User: The target is an OmpA/MotB domain protein from Pseudomonadota.

Target sequence: MNARIVFPLLLVASLSACVSQSTYKQEVQQVDTLSVQNKAYAQLTQQLQTEIQADQVKIKQLEGRLTVTLVDEIVFSSGSAEMNMKGRATIDKIVGTLQNAAGKRIVVEGYTDNTPIGPGLRSRYPTNWELSTARACDVVRYLQAAGIDPVRLEAAGFGEYQPVAANDTPAGRSQNRRIDIVLMDMGLK

Starting minibinder: MKLRSIEEIALRAARIAREHPGSPPPVHVPAGFPENREDALRRLYERMREGYPFASYEEFLRRLS

All structures here are computed, so every effect on binding is a prediction rather than a measurement.

The first step is I6F+G32N+P34I. The binder's Gly32 grazes target Pro150, while Ile6 and Pro34 make no steady contact. What happens?

Reply: The variant is expected to be a stronger binder and becomes the best design so far. Phe6, in the first helix, rests against target Cys137, Val140 and Ala155, and Asn32 meets Pro150 and Val151. Ile34 stays clear. The ring plausibly covers a hydrophobic patch, though the edits share the credit.

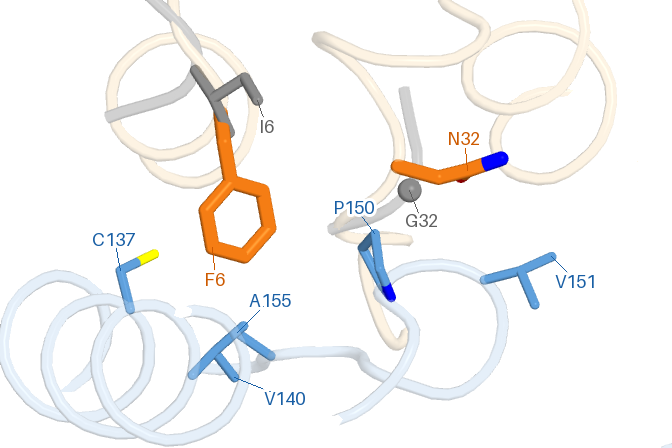
I6F and G32N near target Cys137, Val140 and Pro150, with old side chains gray, new ones orange and target residues blue. Only one of the repeated predictions is pictured each time, with dashes for its possible hydrogen bonds; the text follows the consensus of the predictions, so the two can differ.

User: Next is P25V+H28S. Pro25 has no steady contact; His28, on the binder's strand, touches target Val107, Glu154 and Ala156 and hydrogen-bonds to Glu109.

Reply: This is expected to be a much stronger binder, and both edits stay. Ser28 hydrogen-bonds to target Glu154, Val25 brushes Trp129, and binder Val27 gains a backbone hydrogen bond to Gly157. Replacing a proline and a bulky side chain may let the strands pair more closely.

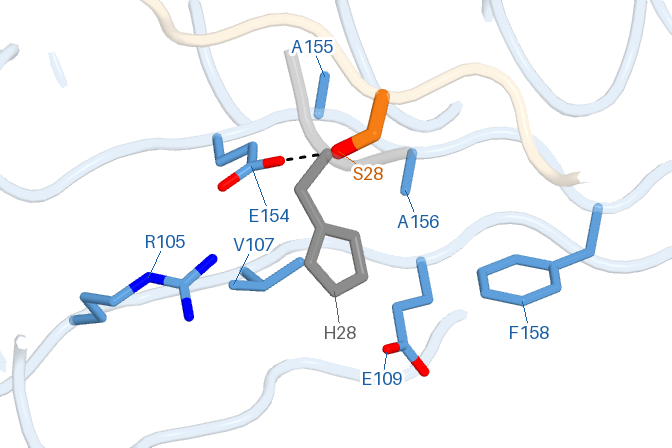
H28S with target Glu109, Glu154 and Ala156.

User: What about P30F+A31R+N32V+L44I? Pro30 skims target Leu153 and Glu154. Ala31 touches Pro150 and Leu153, hydrogen-bonding to the latter's backbone. Asn32 touches Pro150, and Leu44 has no steady partner.

Reply: A far weaker binder is expected, so the edits are dropped. No reliable binding arrangement emerges. Larger side chains may crowd the strand's end, but that is a guess.

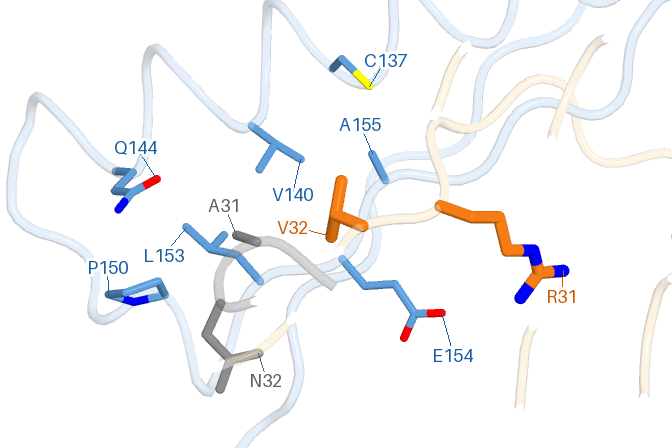
A31R and N32V overlaid on the earlier design's pose, near target Pro150 and Leu153.

User: And A14K+P26V? Helical Ala14 sits against target Trp129, Glu130 and Thr133, and Pro26 against Phe158.

Reply: The pair is expected to make a much weaker binder and is discarded. Its placement is uncertain. Lysine may not fit where the helices meet, or the loop may need proline's rigidity.

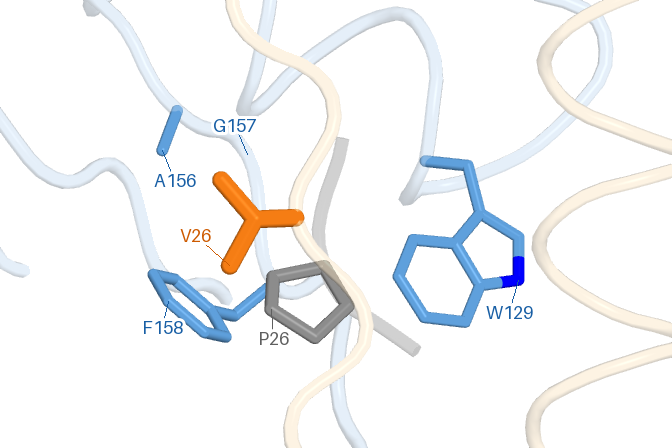
P26V near target Trp129 and Phe158.

User: Then L11A+V25R+V29A+A31R. Leu11 contacts target Glu130, Thr133 and Ala134, Val25 brushes Trp129, Val29 pairs with Ala155's backbone, and Ala31 meets Pro150 and Leu153.

Reply: We keep the best design so far, since this one is expected to be a far weaker binder. The model cannot dock it reliably. Alanines remove hydrophobic bulk and favor strands less than valine does, though either arginine could also be responsible.

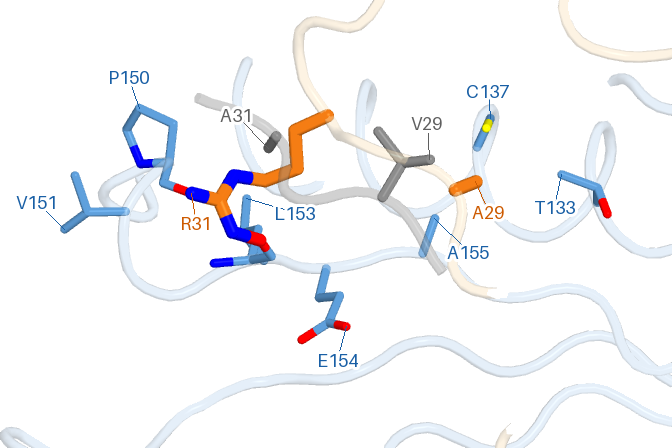
A31R and V29A near target Pro150, Leu153 and Ala155.

User: How does P24G+F33A fare? Loop residue Pro24 leans on target Trp129 and Tyr161; Phe33 has no steady contact.

Reply: It is expected to be a stronger binder and is carried forward. Gly24 only grazes target Gln162 and Ala33 stays clear, but binder Pro21 now reaches Tyr161 and Arg18 reaches Trp129. Glycine may let the loop resettle, although neither edit is tested alone.

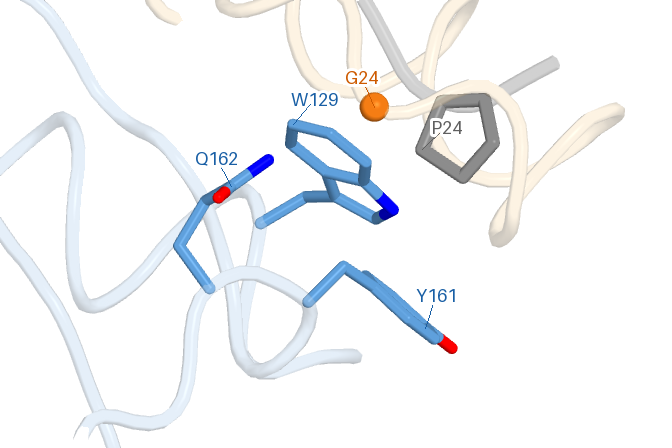
P24G with target Trp129, Tyr161 and Gln162.

User: Now L11V+P30L+Y52N. Leu11 lies on target Glu130, Thr133 and Ala134. Pro30 lightly touches Leu153 and Glu154, and Tyr52 lightly touches Trp129.

Reply: Expect a much weaker binder; none of these is kept. The complex is too uncertain to show contacts. Valine is shorter than leucine and less suited to helices, one possible cause among several.

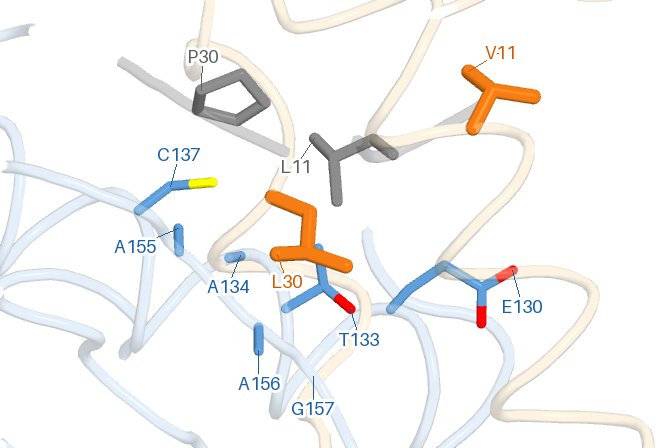
L11V and P30L overlaid on the earlier design's pose, near target Thr133, Ala134 and Ala155.

User: What of R18E+P26V+A31Y? Arg18 touches target Pro126, Thr127 and Trp129 and forms a salt bridge with Glu130. Pro26 meets Phe158, and Ala31 meets Pro150 and Leu153.

Reply: This set is rejected, as it is expected to be a far weaker binder. It finds no dependable position. Glu18 would face target Glu130 with a like charge, and tyrosine may be too bulky at 31.

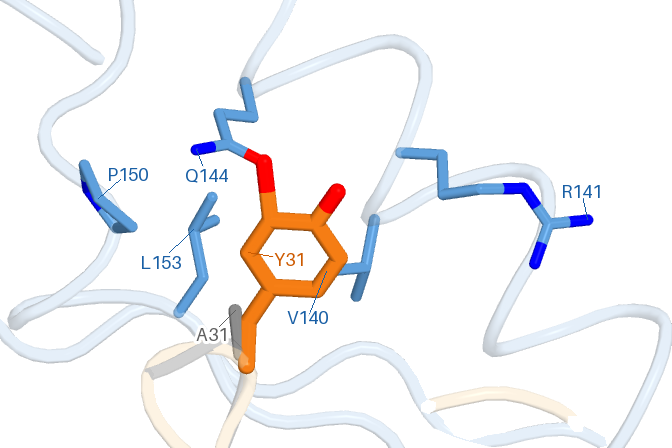
A31Y near target Gln144, Pro150 and Leu153.

User: Next, R15H+S28L+P30Y+R47Y. Arg15 grazes target Glu130, and Pro30 grazes Leu153 and Glu154. Ser28 touches Ala156 and hydrogen-bonds to Glu154. Arg47, near the like-charged target Arg105, forms a salt bridge with Glu154.

Reply: The result is expected to be a much weaker binder and is set aside. No trustworthy complex is predicted. Removing both polar partners of target Glu154 may contribute.

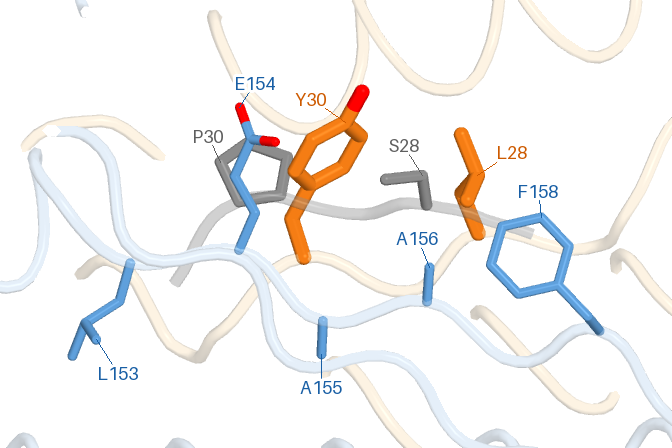
S28L and P30Y near target Glu154 and Ala156.

User: And F6Q+A14W+A17W+N32I? Phe6 covers target Cys137, Val140 and Arg141. Ala14 and Ala17 touch Trp129, Ala14 also Glu130, and Asn32 meets Pro150 and Val151.

Reply: A much weaker binder is expected, leaving the best design so far unchanged. Its docking is unresolved. Glutamine gives up the hydrophobic ring, and two tryptophans may hold the helices apart.

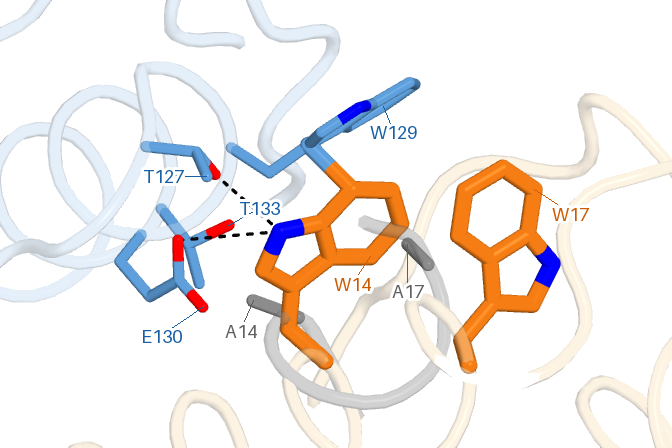
A14W and A17W near target Trp129 and Glu130.

User: What does A17F+R37Q+A55S+E59D do? Ala17 touches target Trp129; the other three lack steady contacts.

Reply: It is expected to be a stronger binder and takes over as the best design so far. Phe17 lies against target Trp129, which now hydrogen-bonds to the backbone at binder Phe17 and His20. Aromatic contact is the likeliest reason, since the other edits remain off the interface, but it is not isolated.

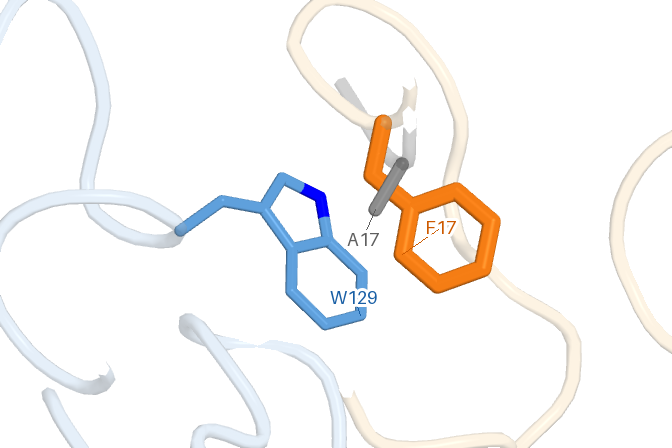
A17F beside target Trp129.

User: Then P26A+A31R. Pro26 rests on target Phe158; Ala31 touches Pro150 and pairs with Leu153's backbone.

Reply: This is expected to be a far weaker binder and is not kept. Ala26 still touches target Phe158, and Arg31 adds contact with Val140 and a hydrogen bond to Gln144. However, both backbone hydrogen bonds to Trp129 vanish, and binder Ala14 leaves Thr133. Local gains seem to be outweighed by a shifted helix.

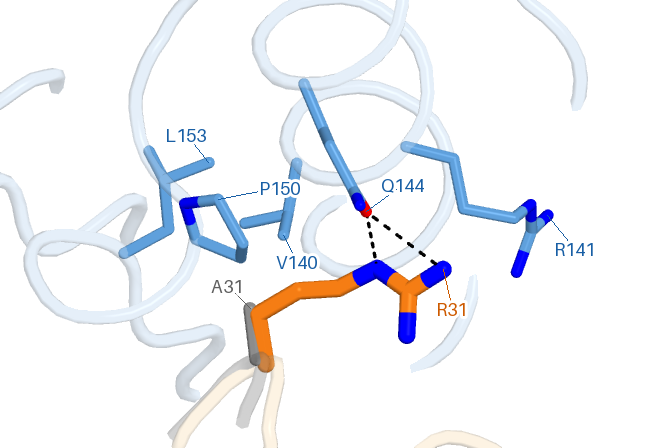
A31R with target Val140, Gln144 and Leu153.

User: How about R15K+G24A+P26M? Arg15 skims target Glu130, Gly24 skims Phe158 and Gln162, and Pro26 contacts Phe158.

Reply: These are dropped too, with a much weaker binder expected. Lys15 and Met26 keep similar contacts, and Ala24 reaches target Trp129. But binder Ala14 loses Glu130 and Thr133, and Phe17 loses its hydrogen bond. An altered loop may unseat the helix.

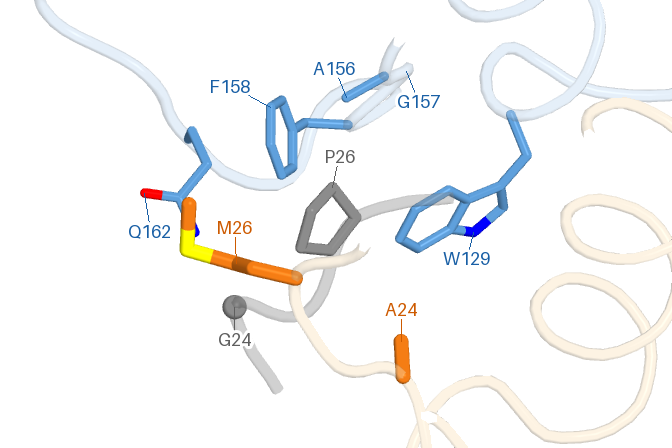
P26M and G24A with target Trp129 and Phe158.

User: Next is F17I+R18T+V25W+P26V. Phe17 touches and hydrogen-bonds to target Trp129, which Val25 brushes. Arg18 meets Pro126 and Thr127 and forms a salt bridge with Glu130. Pro26 meets Phe158.

Reply: The variant is expected to be a far weaker binder and is discarded. Ile17 and Trp25 touch target Trp129, Val26 keeps Phe158, and Thr18 hydrogen-bonds to Thr127 and Glu130. These apparently cannot replace the lost salt bridge and backbone bonds to Trp129.

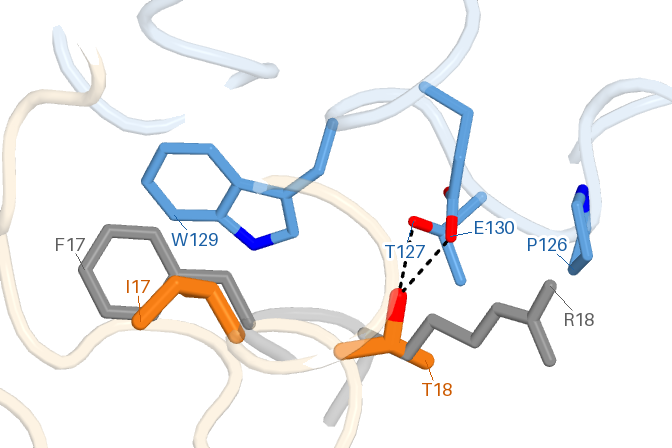
R18T and F17I with target Thr127, Trp129 and Glu130.

User: And F17N+R18I+V27I? Phe17 engages target Trp129, and Arg18 engages Pro126, Thr127 and Glu130. Val27 touches Trp129 and pairs with Gly157's backbone.

Reply: Again a much weaker binder is expected, and the edits are left out. Asn17 and Ile18 still touch target Trp129, but its hydrogen bonds and the salt bridge disappear. Ile27 merely grazes Ala155 and Ala156, losing the Gly157 pairing. Helix and strand both seem to loosen.

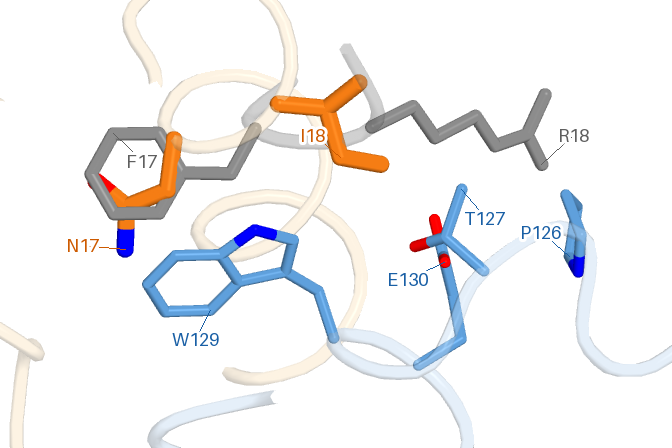
R18I and F17N with target Thr127, Trp129 and Glu130.

User: Which design is best overall, and what does this target want?

Reply: The best combines I6F+P24G+P25V+H28S+G32N+F33A+P34I with A17F+R37Q+A55S+E59D and is expected to be a far stronger binder than the start.

Final sequence: MKLRSFEEIALRAARIFREHPGSGVPVSVPANAIENQEDALRRLYERMREGYPFSSYEDFLRRLS

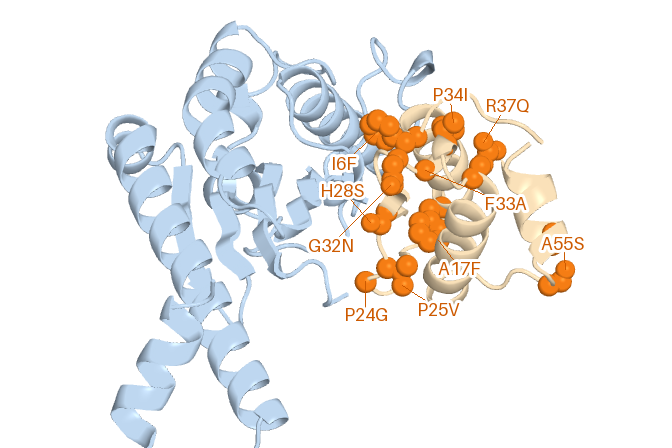
The final complex, with the target pale blue, the binder pale orange and changed side chains as orange spheres.

The predictions favor a helix and a strand working together. On the binder's helix, they favor Phe6 over target Cys137 and Val140, Leu11 against Thr133 and Ala134, a small Ala14, Phe17 against Trp129, and positively charged Arg18 facing Glu130. Along the strand, Val27, Val29 and Ala31 pair with the backbone of target Gly157, Ala155 and Leu153, while small, polar Ser28 meets Glu154. Between helix and strand, flexible Gly24 and rigid Pro26 are preferred.

The predictions argue against bulk at binder positions 14, 30 and 31, shortening Leu11, and replacing Arg18 or Pro26. Since edits always come in groups, these single-position preferences remain inferences.